The starting design is a 91-residue minibinder with no well-defined seat on its target, a hydrogenase formation chaperone of the HypC/HybG/HupF family. All structures here are computed models, and the binding outcomes are predictions drawn from them, not measurements.

Target sequence: MCLAIPGKIVKIEGKTAEIDYSGEKRTANTSLIEVNKGDYVIVNAGFIMEKLNKEQAEQAIKEWENAGREDERNR

Starting design: SALQRKFEELFPAAEQVIANVINEAERDGRPVEAAFRRNLRLLLRELRKRLGERNFRMFLRQLRRRVRAGEFDRVFERHPELKQIMLRMIQ

Folding the sequences together gives this model.
Amino acid sequence: MCLAIPGKIVKIEGKTAEIDYSGEKRTANTSLIEVNKGDYVIVNAGFIMEKLNKEQAEQAIKEWENAGREDERNR
Amino acid sequence: SALQRKFEELFPAAEQVIANVINEAERDGRPVEAAFRRNLRLLLRELRKRLGERNFRMFLRQLRRRVRAGEFDRVFERHPELKQIMLRMIQ
């Protein structure tokens, strides 16, 4: 239950970005910070509010992968 | 100018972020002041990175003036104490 999951920008159209969360696509407003395709970002209140560097994104992905492994073990 | 045009885009974006933060905290039954402080701090940090120190200070002076003039009062309608909190944070 983490509202701070990073998503990966897959498309930018004007002031709107399409962001991928492990296959689920969502949109967010880009007016607050400059972003590019491939950036990992945190969305809050409908806006991109933070970019993550590679290390931050990798750590967050590891945390999600660990949660997924726990789900598999609990079948 | 190009810089002032950028500022003019940021003021309504900041207003909408604040409105969304307050509305979401109310809907979720979370402490509104804490959510406001946390998200405003994040917003200011990212704007500082985007604008650089000098332009950020110029932006804050304009933002402070607009907040004092009441341009953000509609987002503080149900939480008037947040106006003074914001003014202290963007000082």

Each candidate is built from the reference, the best design so far, and compared with it. Replacements are always in the binder, and target residues are identified as such.

Is the candidate with p.Glu24Ala and p.Arg38Gln a poorer binder than the starting design?

Prediction: Yes, a poorer binder. The replacements remove a negative charge from helix 1 and a positive charge from helix 2. Neither design settles on the target, so contacts cannot explain the decline.

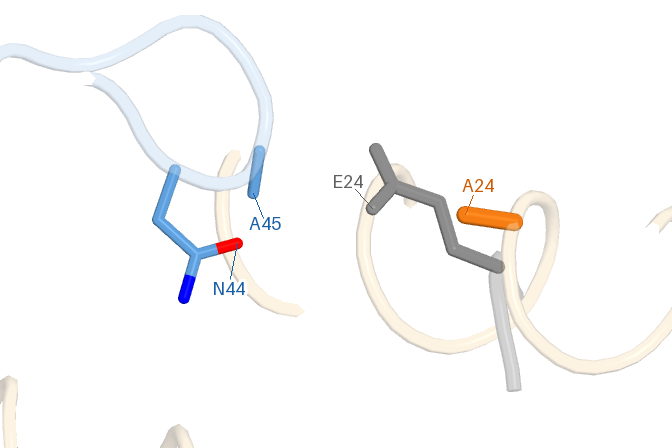
p.Glu24Ala with target Asn44 and Ala45, showing the old side chain in gray, the new one in orange and target residues in blue. The close-ups each come from a single predicted structure, whose polar contacts are dashed; the description keeps to bonds found in a majority of the models.

Is the binder improved by p.Ile18Val together with p.Glu46Arg?

Prediction: It appears so, and greatly. A defined complex emerges. Arg46, in helix 2, lies against target Leu32, Ile33 and Met49, hydrogen bonds to that methionine's backbone and forms a salt bridge with target Glu50, which the old glutamate might have repelled. Val18, in helix 1, makes no lasting target contact. This points toward arginine, though the pair's effects are not separated. Both replacements enter the reference.

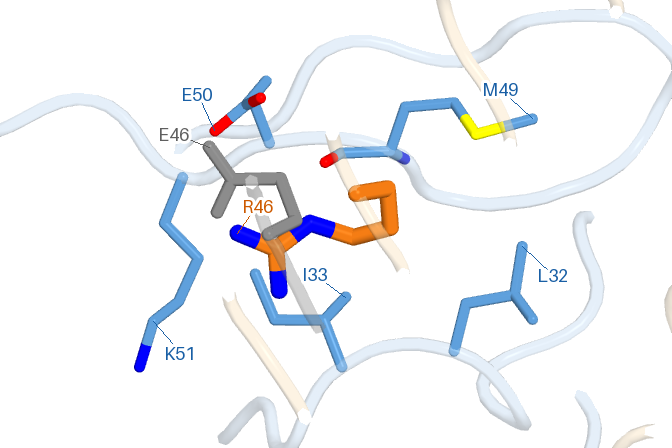
p.Glu46Arg with target Leu32, Ile33, Met49 and Glu50.

What is the verdict on p.Asn20Leu with p.Arg46Phe: tighter, looser or the same binding?

Prediction: Much looser. Asn20, in helix 1, normally rests on target Ala45 and hydrogen bonds to its backbone. Leucine and phenylalanine side chains cannot supply the polar bonds of Asn20 and Arg46, and the complex becomes uncertain. Either replacement could be responsible.

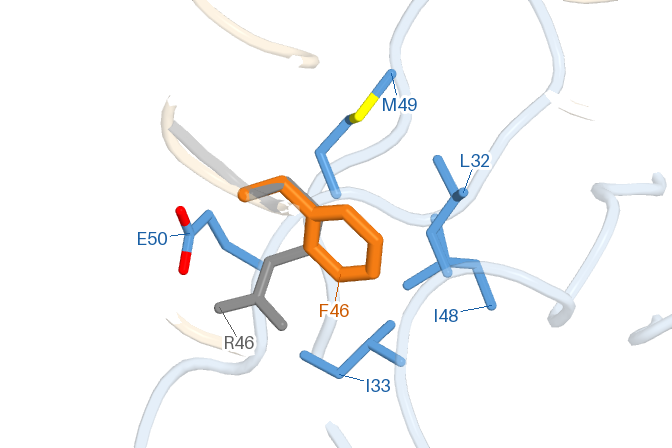
p.Arg46Phe, overlaid on the reference pose, with target Leu32, Ile33, Met49 and Glu50.

Is the p.Glu24Leu candidate likely to gain or lose affinity?

Prediction: Likely to lose affinity. Glu24 grazes target Ala45 and Gly46, while leucine brushes only Ala45. Such light contacts explain little, though a hydrophobic side chain may find too little to bury itself against here.

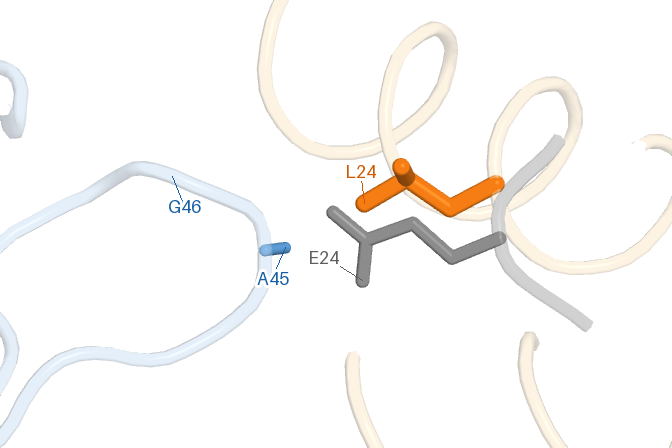
p.Glu24Leu with target Ala45 and Gly46.

Does p.Arg46Leu make a poorer binder than the reference?

Prediction: Yes, a poorer one. Leucine still packs against target Leu32, Ile33 and Met49, but loses the backbone hydrogen bond and the salt bridge. The binder's Lys49 also loses its bridge to target Glu50. New packing by Leu10 on target Leu32 and Arg50 on target Ile33 evidently falls short of replacing these polar links.

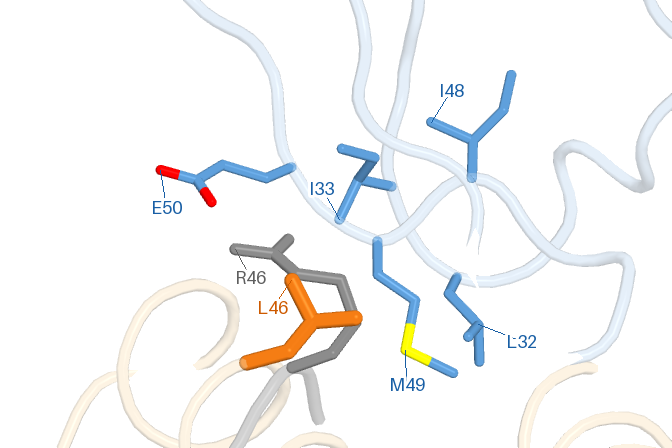
p.Arg46Leu with target Leu32, Ile33, Met49 and Glu50.

Do p.Lys49Arg and p.Arg50Trp improve the binder?

Prediction: It appears not; binding worsens sharply. In the reference, helix 2 uses Lys49 to pair with target Glu50, and Arg50 to lean on target Leu32 and hydrogen bond to the backbone of target Ser31. The candidate has no reliable placement. A rigid indole may fit poorly along this loop, but the replacements are confounded.

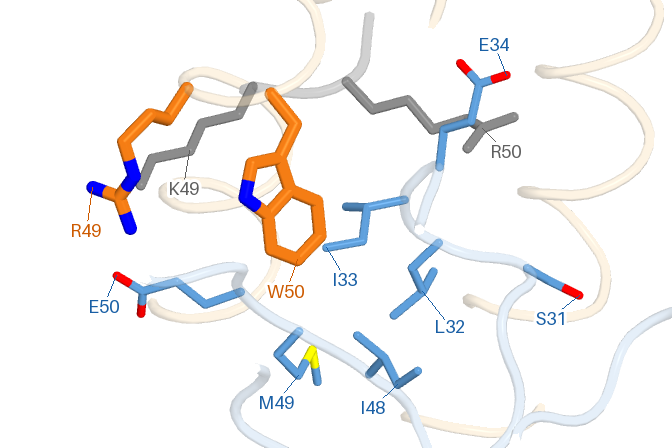
p.Arg50Trp and p.Lys49Arg with target Ser31, Leu32 and Glu50.

Is binding tighter, looser or the same with p.Ala34Glu?

Prediction: About the same. Neither side chain at this helix 2 position keeps contact with the target, which probably explains why the added charge is tolerated. The reference retains alanine.

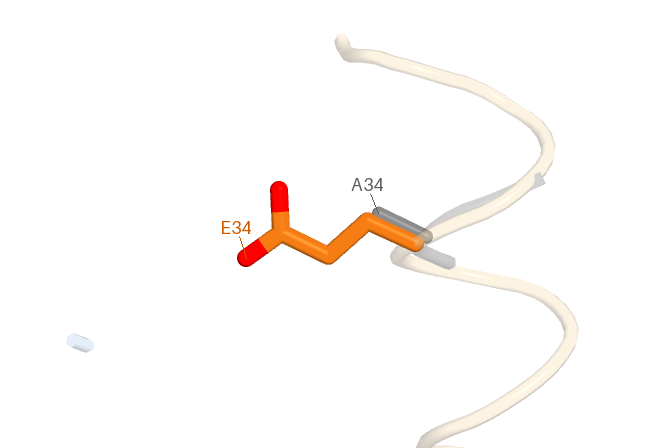
p.Ala34Glu, with no target residue near enough to draw.

Should the p.Gln16His candidate gain or lose affinity?

Prediction: It is likely to lose a great deal. Gln16, in helix 1, packs against target Phe47, on a strand. With histidine, no clear binding position remains. A flexible glutamine may follow the aromatic surface in a way the stiffer imidazole cannot.

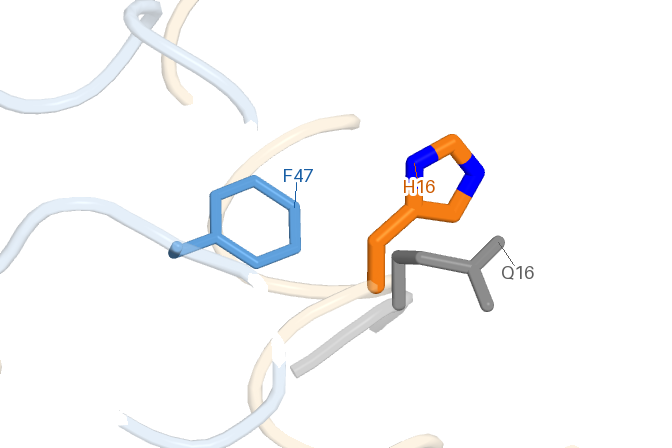
p.Gln16His with target Phe47.

Is the candidate with p.Val17Ala and p.Arg50Lys a poorer binder than the reference?

Prediction: Yes, far poorer. Val17, in helix 1, covers target Phe47 and Met49, and alanine offers less hydrophobic surface. Lysine keeps Arg50's charge but lacks the guanidinium group available to bond with target Ser31. The docking becomes unreliable, and either loss might account for it.

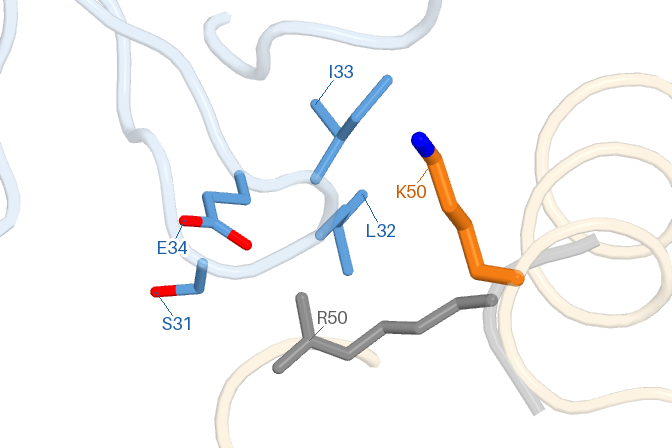
p.Arg50Lys, overlaid on the reference pose, with target Ser31 and Leu32.

Is the binder improved by p.Leu10Ile?

Prediction: It appears not; binding is much worse. Leu10 only skims target Ser31 and Leu32, yet its isomer leaves the complex undefined. Those contacts hardly explain so large an effect. Leucine's shape may help hold helix 1 in place.

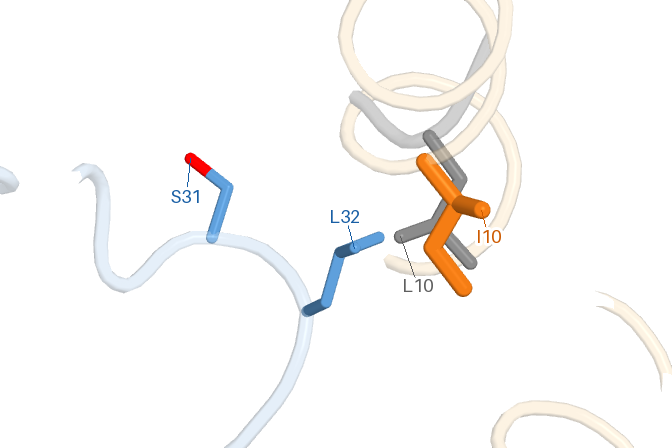
p.Leu10Ile with target Ser31 and Leu32.

What is the verdict on p.Leu10Ala with p.Lys49Arg: tighter, looser or the same?

Prediction: Much looser. Neither new residue maintains a target contact, so both the light touch on target Ser31 and Leu32 and position 49's bridge to target Glu50 disappear. This candidate alone cannot apportion the loss.

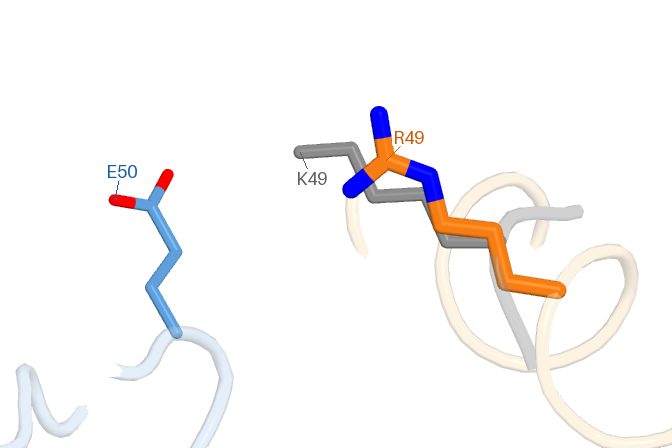
p.Lys49Arg with target Glu50.

Is p.Leu43Met likely to raise or lower affinity?

Prediction: Likely to lower it greatly. Methionine still meets target Leu32, as leucine does, but its helix 2 neighbors suffer. Arg46 comes away from target Leu32 and Ile33, and Lys49 from target Glu50. Leucine's branched shape seems to set the register for these other contacts.

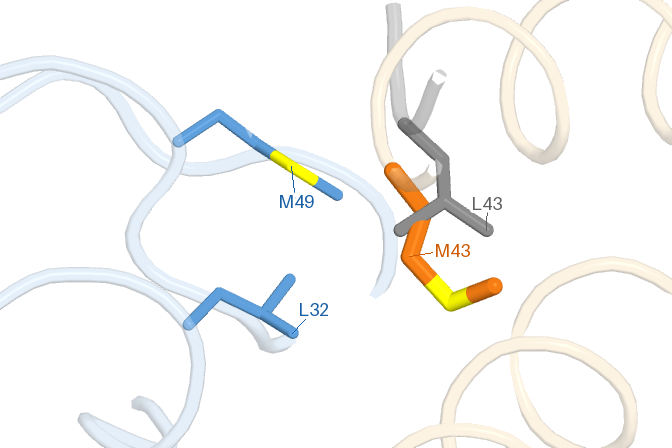
p.Leu43Met with target Leu32 and Met49.

Do p.Glu24Ala and p.Leu42Tyr make a poorer binder than the reference?

Prediction: Yes, a far poorer one. Both original residues are peripheral, with Glu24 near target Ala45 and Gly46, and Leu42 just reaching target Asn44. The candidate finds no dependable position. Tyrosine might crowd the interface, but the contacts do not single out a cause.

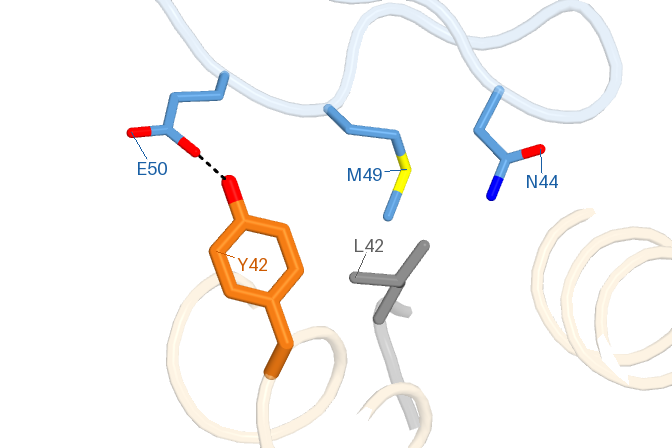
p.Leu42Tyr with target Asn44, Met49 and Glu50.

Is the binder improved by p.Leu47Gln with p.Lys49Asn?

Prediction: It appears not; binding worsens greatly. Glutamine makes a hydrophobic helix 2 position polar where it grazes target Leu32, and asparagine lacks the charge to pair with target Glu50. Either could explain why the modeled complex is no longer trustworthy.

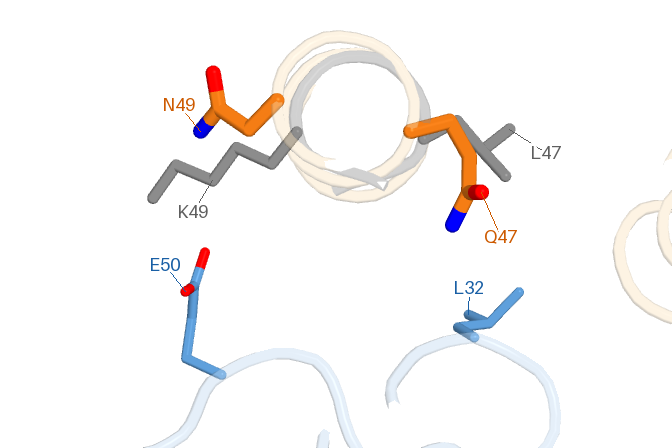
p.Lys49Asn and p.Leu47Gln, overlaid on the reference pose, with target Leu32 and Glu50.

Does p.Arg46Lys give tighter, looser or the same binding?

Prediction: Much looser. The charge survives, but the defined pose does not, and lysine fares worse than leucine did. The site seems to value good packing on target Leu32, Ile33 and Met49, with arginine's broad guanidinium also able to engage the Met49 backbone and target Glu50 at once.

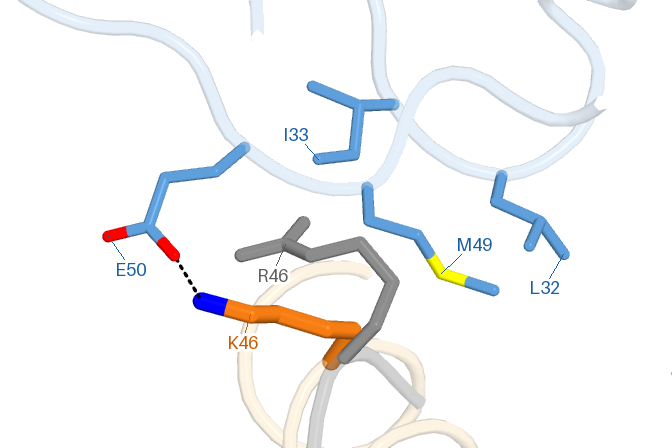
p.Arg46Lys with target Leu32, Ile33, Met49 and Glu50.

Is the candidate with p.Leu10Glu and p.Lys49Tyr likely to gain or lose affinity?

Prediction: Likely to lose heavily. Glutamate introduces charge at a position beside target Leu32, while tyrosine removes a charged partner for target Glu50. No convincing arrangement results, and the two effects cannot be disentangled.

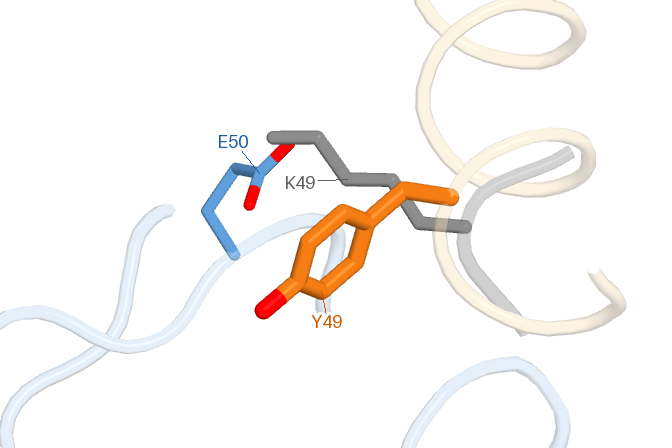
p.Lys49Tyr, overlaid on the reference pose, with target Glu50.

Does p.Lys49Arg alone make a poorer binder than the reference?

Prediction: Yes, a poorer binder. Arginine has no persistent target contact, so the bridge to target Glu50 is lost despite the conserved charge. Lysine's geometry apparently suits it better. The decline is smaller than when p.Arg50Trp or p.Leu10Ala is also present, suggesting that those add harm of their own.

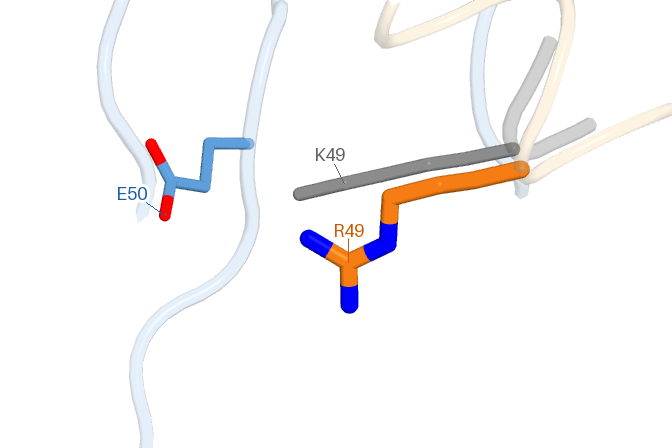
p.Lys49Arg with target Glu50.

Is the binder improved by p.Val17Tyr?

Prediction: It appears so. Tyrosine keeps valine's packing on target Phe47 and Met49, extends it to target Ala45 and adds a hydrogen bond to target Asn44. A ring tipped with a hydroxyl seems well matched to a hydrophobic patch with a polar rim. This candidate becomes the reference.

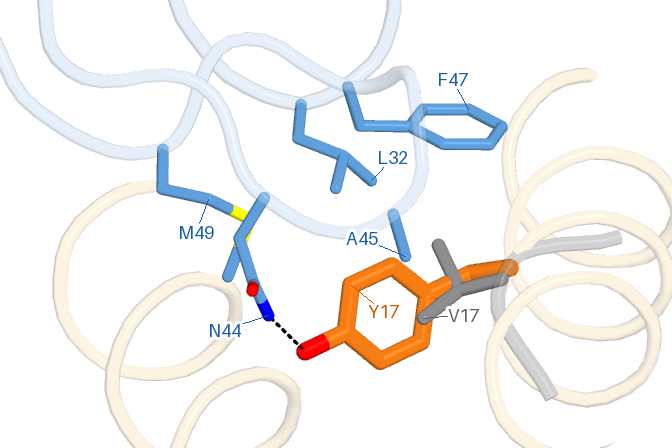
p.Val17Tyr with target Asn44, Ala45, Phe47 and Met49.

What is the verdict on p.Asn20Arg: tighter, looser or the same?

Prediction: Much looser. Arginine still touches target Ala45 but loses the hydrogen bond to its backbone. On helix 2, Arg46 parts from target Leu32, and both Arg46 and Lys49 lose their bridges to target Glu50. The short asparagine amide probably helps fix the whole binder's orientation.

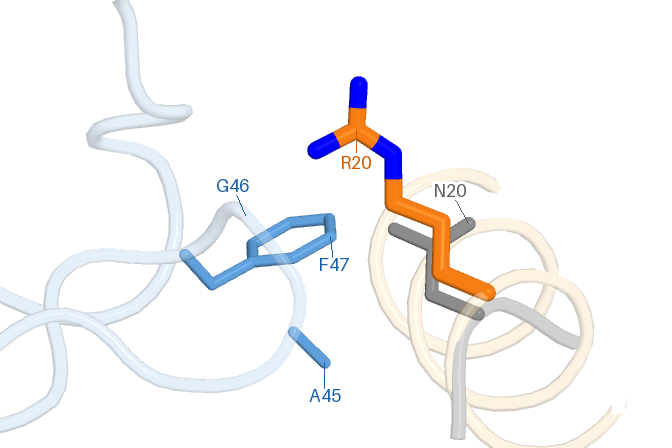
p.Asn20Arg with target Ala45, Gly46 and Phe47.

The best design overall carries p.Val17Tyr, p.Ile18Val and p.Glu46Arg. It is predicted to bind far better than the starting design, through a confidently modeled interface.

Final design: SALQRKFEELFPAAEQYVANVINEAERDGRPVEAAFRRNLRLLLRRLRKRLGERNFRMFLRQLRRRVRAGEFDRVFERHPELKQIMLRMIQ

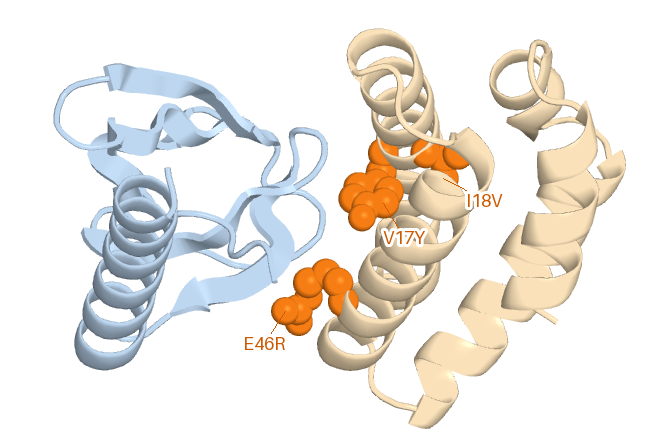
The final complex, with the target in pale blue, the binder in pale orange and side chains that differ from the start as orange spheres.

The predictions favor a binder that covers this target's hydrophobic residues and secures the edges with well-fitted polar bonds. On helix 1, that means an aromatic, hydrogen-bonding Tyr17 over target Phe47 and Met49, a flexible Gln16 against target Phe47, and a short, polar Asn20 at the backbone of target Ala45. Ala13 also packs against target Phe47, while Glu9 pairs with target Lys15 and Asn39 bonds to target Asn44, though these positions are untested.

On helix 2, the predictions favor Arg46 for combined packing, backbone bonding and charge, Lys49 opposite target Glu50, and Leu43 and Arg50 against target Leu32. They disfavor stripping the polar bonds from positions 20, 46 and 49, or disturbing the lightly contacting Leu10 and Glu24. Even conservative exchanges are best avoided here: leucine to isoleucine at 10, leucine to methionine at 43, arginine to lysine at 46 and lysine to arginine at 49 all weaken predicted binding.